The target is an archaeal universal stress protein.

Target sequence: MESRGVLMEPIFKKILVPIDGSDASLHAAKKAIHLAQNLDAKIIVMHVINKFEIRKYLEVSHEDEEKVKKELQEYGFRYLGHVKDLAKTSEVPVEMILAEGIPAEEIINSSKKEHIDLIVIGSSGGTGFRRRLLGSTTDRVIRWSEGVPVLVITY

Starting minibinder sequence: SEEEELQKELEERLMRLYFLEEQVEEKEEEEEEESGGGGADADAEDELDDEEFDRRFRRLLQADRDGKATAESIKQADELIALLEARLAQ

This is the structural model for those sequences.
Amino acid sequence: MESRGVLMEPIFKKILVPIDGSDASLHAAKKAIHLAQNLDAKIIVMHVINKFEIRKYLEVSHEDEEKVKKELQEYGFRYLGHVKDLAKTSEVPVEMILAEGIPAEEIINSSKKEHIDLIVIGSSGGTGFRRRLLGSTTDRVIRWSEGVPVLVITY
Amino acid sequence: SEEEELQKELEERLMRLYFLEEQVEEKEEEEEEESGGGGADADAEDELDDEEFDRRFRRLLQADRDGKATAESIKQADELIALLEARLAQ
Repeated sequence: MESRGVLMEPIFKKILVPIDGSDASLHAAKKAIHLAQNLDAKIIVMHVINKFEIRKYLEVSHEDEEKVKKELQEYGFRYLGHVKDLAKTSEVPVEMILAEGIPAEEIINSSKKEHIDLIVIGSSGGTGFRRRLLGSTTDRVIRWSEGVPVLVITY
Repeated sequence: SEEEELQKELEERLMRLYFLEEQVEEKEEEEEEESGGGGADADAEDELDDEEFDRRFRRLLQADRDGKATAESIKQADELIALLEARLAQ
């Protein structure tokens, strides 16, 4: 009955869901929505535009940087909007974050800033090795997440 | 300005570290597949363990994010670059 005990209070009220436009990340987002619905929690869905991948592309393509960034922002908002619509259909409160940087760093920094209780993230489905079954972003989120649980959704 | 130059220099090194780390990971995965997954731990004093490398890399990423690059940041990034380049050469 004690509302302040860890086991007696809802432990997940704010769920951070990083997405990258892949089917695996969308699958993870759908699982997070279902979980949030059952827990009466809210979702913060997040997409990170990888700044070093952009710079690498710009160095070889000679395209205009602002044009490329605007296009990536439009794709990012499309990914986020799709998950937002799914969350609204399930009556789960949702916020969107679009960031630019190194995905794992931005995910962890946002989890601290937003006081996240749980990160739900997809695996990239590695090949070969047991400890390499996770993509590099997921692996780093697990390693860099101090005290915030991470739920990895396989695809 | 001096601060802007340090910031640019740190970002360049972080980008290089980011892609060097991918190359090292690819090389190590290839070696594990060839040897059956039993790469020997190298206990050479000059090798940095993965956790300490990650801590230093993360700290440099934060300095870059906060706009707090210093000459020490550059030196530390160069040290990490040298470590990864040595691993690629082996």

All structures and binding outcomes here are computed predictions, not laboratory measurements.

## Candidate 1

Should I prioritize Met15→Val when choosing which binders to make?

No, predicted binding falls. Met15, on the binder's first helix, lies against the target's Phe52, Arg55 and Lys56. Valine loses Lys56, suggesting that methionine's longer reach matters.

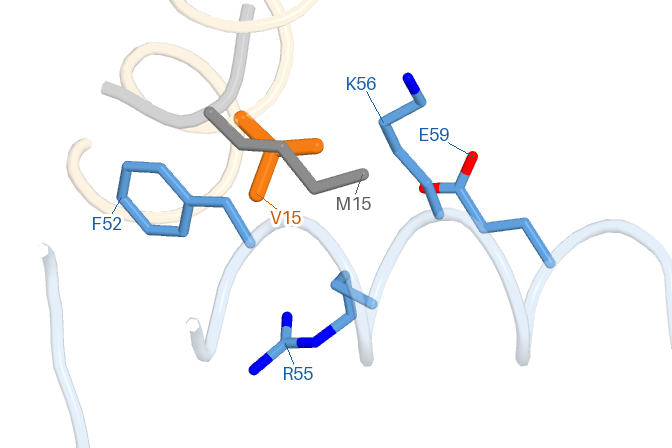
Met15→Val, old side chain gray and new orange, with target Phe52, Arg55 and Lys56 in blue. These views use one predicted model apiece and draw its polar contacts as dashes; the text follows the consensus of the predictions, so the two can differ.

## Candidate 2

Does Leu61→Arg/Arg65→Leu hurt or help?

It hurts predicted binding badly. On the binder's second helix, Arg61 gains a salt bridge to target Glu105, but Leu65 abandons target Glu106 and Asn109. The binder shifts, and its Tyr18 loses a hydrogen bond to target Asn50. Neither mutation can be blamed alone.

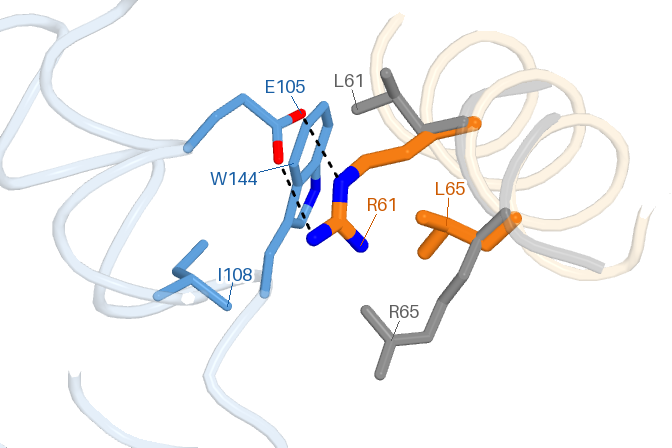
Leu61→Arg/Arg65→Leu near target Glu105 and Trp144, with the old binder overlaid on the new pose.

## Candidate 3

Does Arg65→Tyr damage binding?

It doesn't; predicted binding is stable. Tyrosine gives up the salt bridge to target Glu106 and rests against target Glu105 and Asn109, so that charge pair appears dispensable.

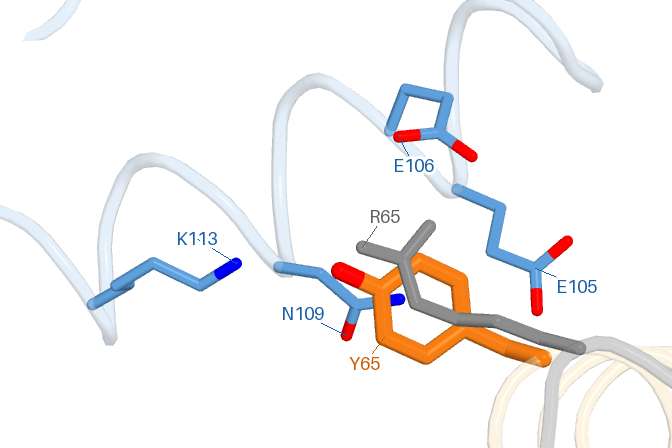
Arg65→Tyr beside target Glu105, Glu106 and Asn109.

## Candidate 4

Quick question: does Glu29→Gln make the binder bind better?

No, modelled binding stays about the same. This first-helix side chain loses its charge and swaps contact with target Phe129 for target Arg130, apparently an even trade.

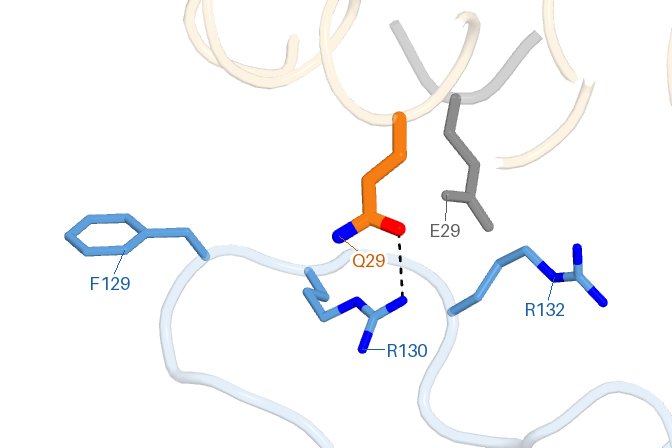
Glu29→Gln with target Phe129 and Arg130.

## Candidate 5

Could you tell me whether Arg65→Lys improves on the parent sequence, the best design so far?

No, predicted binding is on a par. Lysine keeps the positive charge and the salt bridge to target Glu106, and losing touch with target Asn109 seems to cost little.

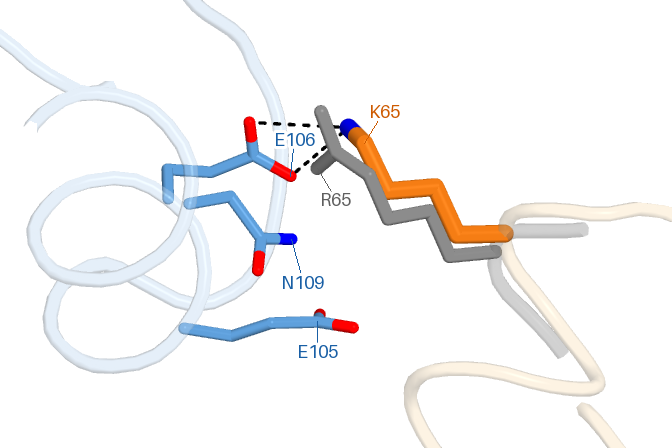
Arg65→Lys near target Glu106 and Asn109.

## Candidate 6

Is Glu29→Tyr worth prioritizing?

Not particularly; computed binding is unchanged. The ring keeps contact with target Phe129 and also reaches target Arg131, but the extra packing brings no evident benefit.

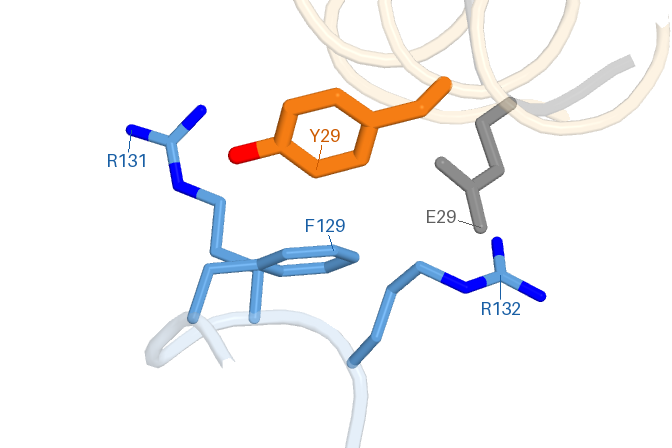
Glu29→Tyr beside target Phe129 and Arg131.

## Candidate 7

Does Glu32→Ala help or hurt?

Neither, in the prediction. Alanine removes a first-helix salt bridge to target Arg131 and only grazes that residue. Water competes for charged groups, which may explain why the bridge counts for little.

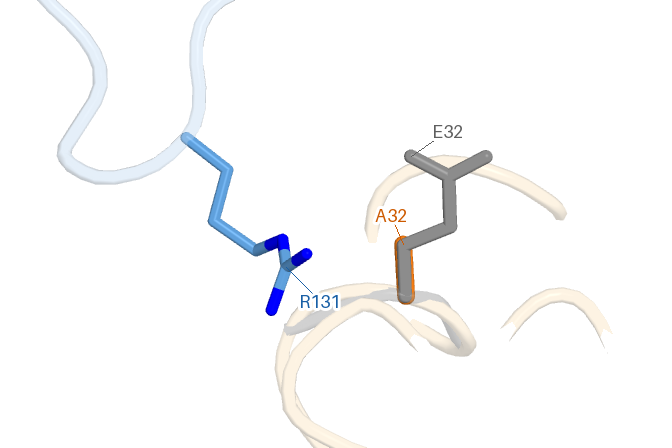
Glu32→Ala by target Arg131, with the old binder overlaid on the new pose.

## Candidate 8

Is Glu12→Asp damaging?

No, predicted binding improves, and the mutation enters the parent sequence. Both acids pair with target Arg55 from the first helix, while binder Arg65 gains a salt bridge to target Glu105. The shorter side chain may seat the binder better, though its own contacts don't explain the gain.

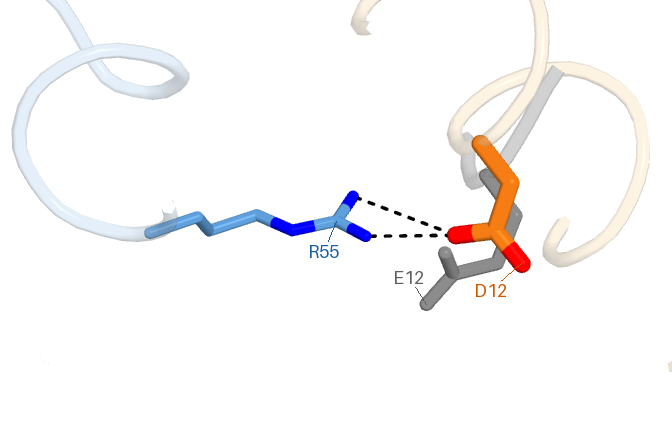
Glu12→Asp with target Arg55.

## Candidate 9

Does Met15→Asp/Arg65→Lys bind better?

No, it is predicted to bind far worse, and the binder cannot be placed reliably on the target. Lys65 was tolerated earlier, so suspicion falls on Asp15, which puts a short, charged group where methionine covered target Phe52, Arg55 and Lys56.

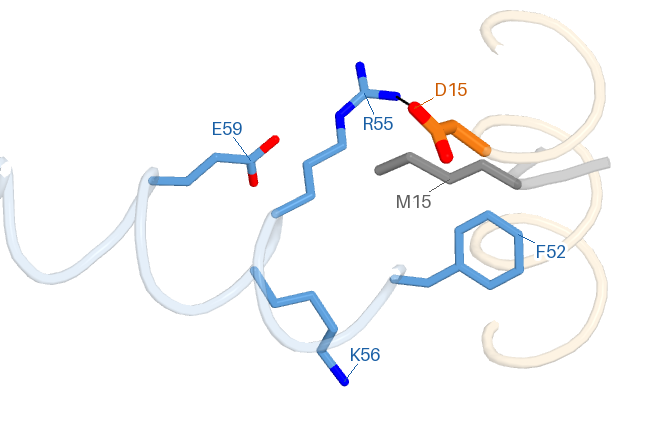
Met15→Asp near target Phe52, Arg55 and Lys56.

## Candidate 10

Compared with the parent sequence, does Phe19→Asp improve binding?

No, predicted binding declines. The first-helix ring lies across target Phe52, Glu53 and Lys56. Aspartate offers only a salt bridge to Lys56, apparently a poor substitute for broad packing.

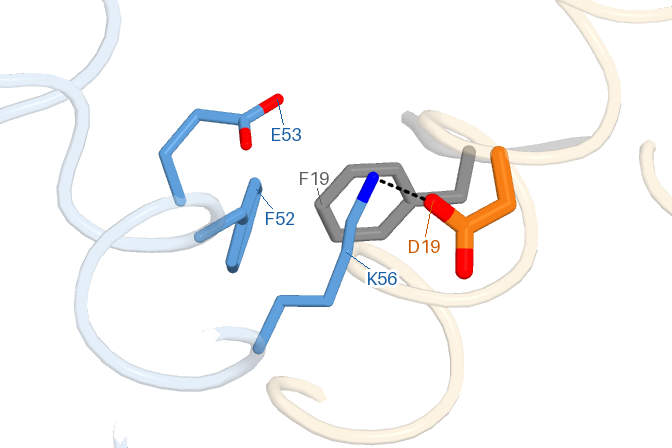
Phe19→Asp beside target Phe52, Glu53 and Lys56.

## Candidate 11

Should Leu14→Thr be a priority?

There is no particular reason; expected binding is unchanged. Threonine still meets target Phe52 from the first helix, so a smaller, more polar side chain seems sufficient here.

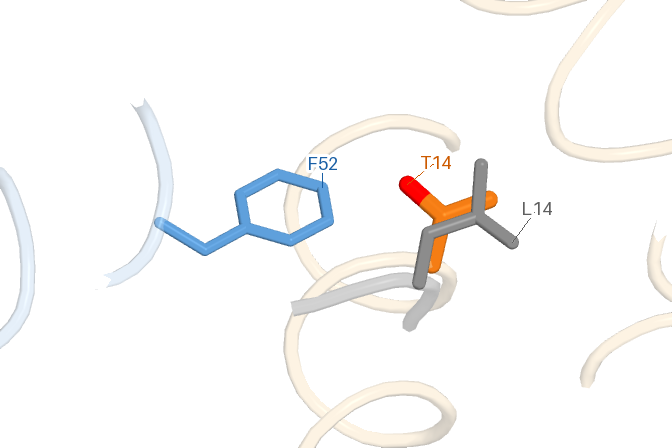
Leu14→Thr with target Phe52.

## Candidate 12

Is Glu25→Ile a help or a hindrance?

It helps predicted binding and is carried forward. This first-helix position loses a salt bridge to target Arg132, and isoleucine merely brushes target Asp139 and Arg143. However, binder Tyr18 gains contact with target Arg140, and binder Glu21 pairs with target Arg143. Removing an acid near Asp139 may ease repulsion and let the helix settle.

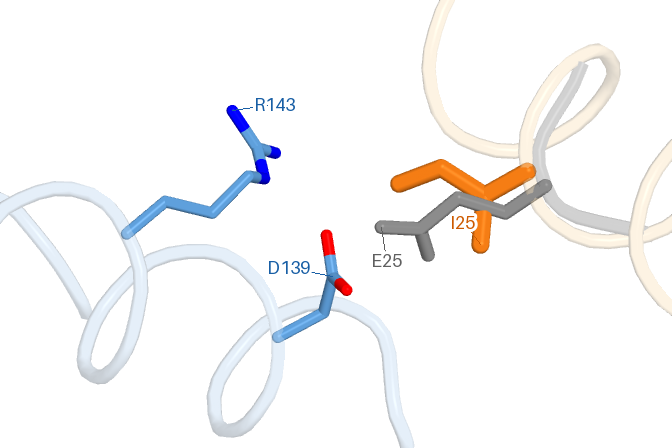
Glu25→Ile near target Asp139 and Arg143, with the old binder overlaid on the new pose.

## Candidate 13

Does Glu26→Asp harm binding?

No, modelled binding holds steady. Neither acid makes a lasting target contact from this first-helix position, and the parent sequence keeps glutamate.

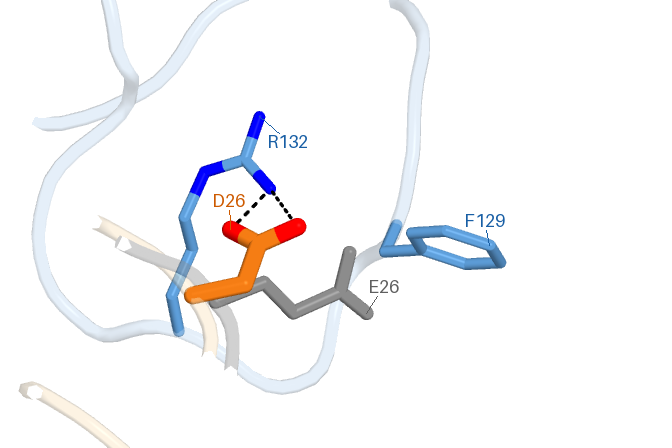
Glu26→Asp with target Phe129 and Arg132.

## Candidate 14

Does Glu22→Asn/Asp50→Gln make for better binding?

Yes, predicted binding goes up, and both mutations are kept. Binder Glu22 paired with target Arg140 but sat near the like-charged target Glu53. Neutral asparagine hydrogen-bonds to target Ser136 and Arg140, plausibly without that repulsion. On the second helix, Gln50 reaches target Arg143, where aspartate had no steady partner. Either mutation, or both, could be responsible.

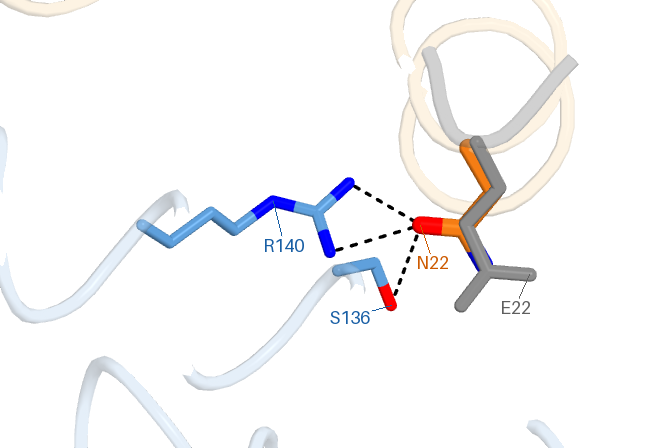
Glu22→Asn beside target Ser136 and Arg140.

## Candidate 15

Could you say whether Tyr18→Leu improves on the parent sequence?

No, computed binding declines. Leucine still touches target Phe52 and Ile102 but loses the hydrogen bond to target Asn50 and the packing against target Arg140. Binder Phe19 also loses its contacts, suggesting that tyrosine helps hold its neighbor in place.

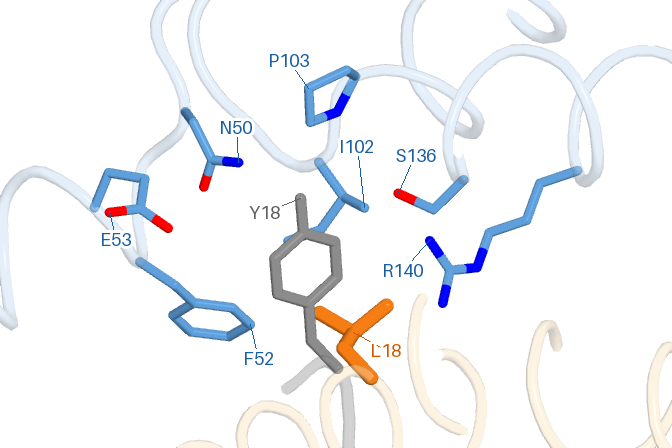
Tyr18→Leu among target Asn50, Phe52, Ile102 and Arg140.

## Candidate 16

Should I prioritize Tyr18→Glu/Glu33→Ser?

No, predicted binding falls sharply. Glu18 loses tyrosine's contacts with target Asn50 and Ile102, while Ser33, further along the first helix, forfeits a salt bridge to target Arg130. Losing the ring probably contributes, as with leucine, but the two effects aren't separated.

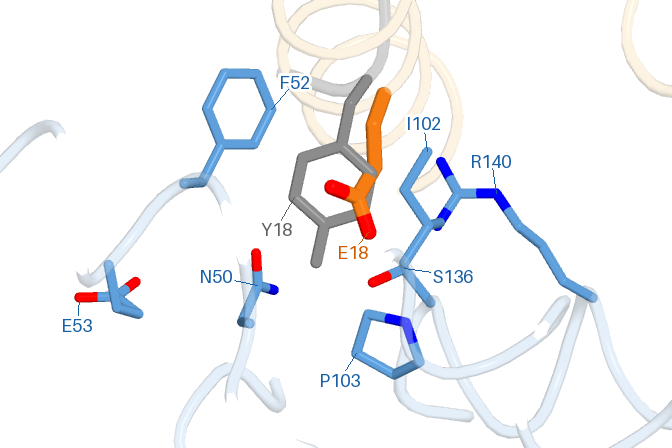
Tyr18→Glu among target Asn50, Phe52, Ile102 and Arg140.

## Candidate 17

Does Glu21→Met/Gln50→Ala hurt or help?

It greatly hurts modelled binding. Met21 trades salt bridges with target Arg140 and Arg143 for contact with target Leu134, and Ala50 leaves Arg143 for target Leu133. The binder shifts, pulling its Tyr18 off target Ile102 and Arg140. Together, the original polar residues may keep the helices aligned on the target.

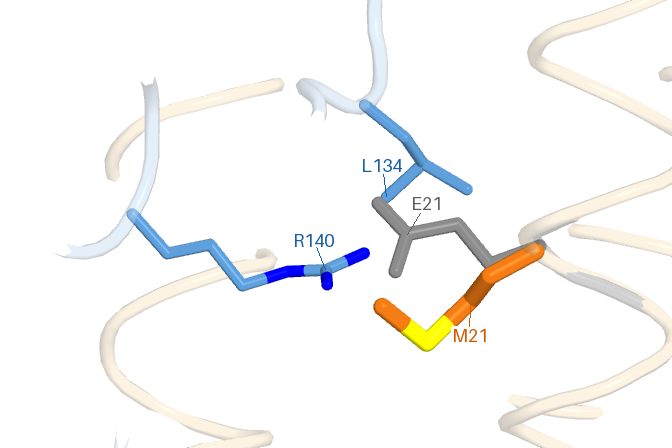
Glu21→Met near target Leu134 and Arg140, with the old binder overlaid on the new pose.

## Candidate 18

Does Glu33→Arg damage binding?

It doesn't; predicted binding is stable. Arginine lies against target Leu133, and binder positions 30 and 33 both lose their salt bridges to target Arg130, so these seem dispensable. The mutation is not kept.

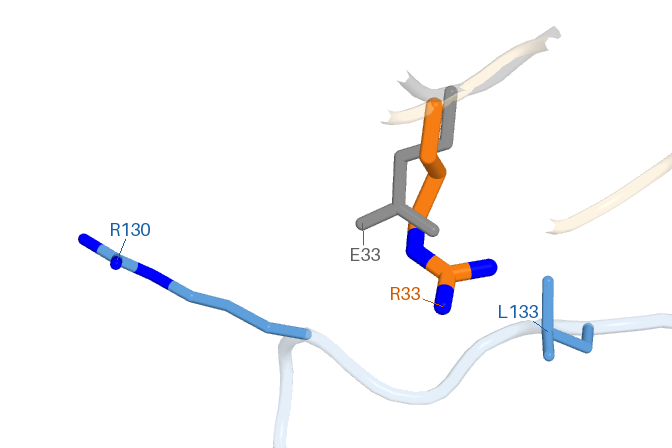
Glu33→Arg with target Arg130 and Leu133.

## The final design

Which design comes out best?

Candidate 14, carrying Glu12→Asp/Glu22→Asn/Glu25→Ile/Asp50→Gln, is predicted to bind far better than the starting design.

Final sequence: SEEEELQKELEDRLMRLYFLENQVIEKEEEEEEESGGGGADADAEDELDQEEFDRRFRRLLQADRDGKATAESIKQADELIALLEARLAQ

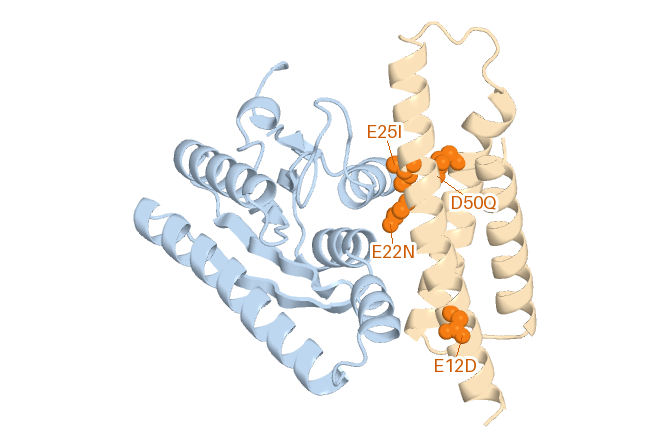
The final complex, target pale blue and binder pale orange, with side chains that differ from the start as orange spheres.

What does this target want from a binder?

The predictions favor large first-helix side chains around target Phe52: a long, nonpolar Met15, an aromatic Phe19, and a Tyr18 that both packs and hydrogen-bonds. They also favor the short acid Asp12 opposite target Arg55 and the uncharged Ile25 near target Asp139.

On the evidence of paired mutations only, they favor acidic Glu21 and neutral, polar Asn22 and Gln50 facing the target's Arg140 and Arg143, and nonpolar Leu61 against the target's Trp144. Binder positions 14, 26, 29, 32, 33 and 65 tolerate the single mutations tried.

The main things to avoid are shrinking binder positions 15, 18 and 19 or making them acidic, even where a new salt bridge is on offer.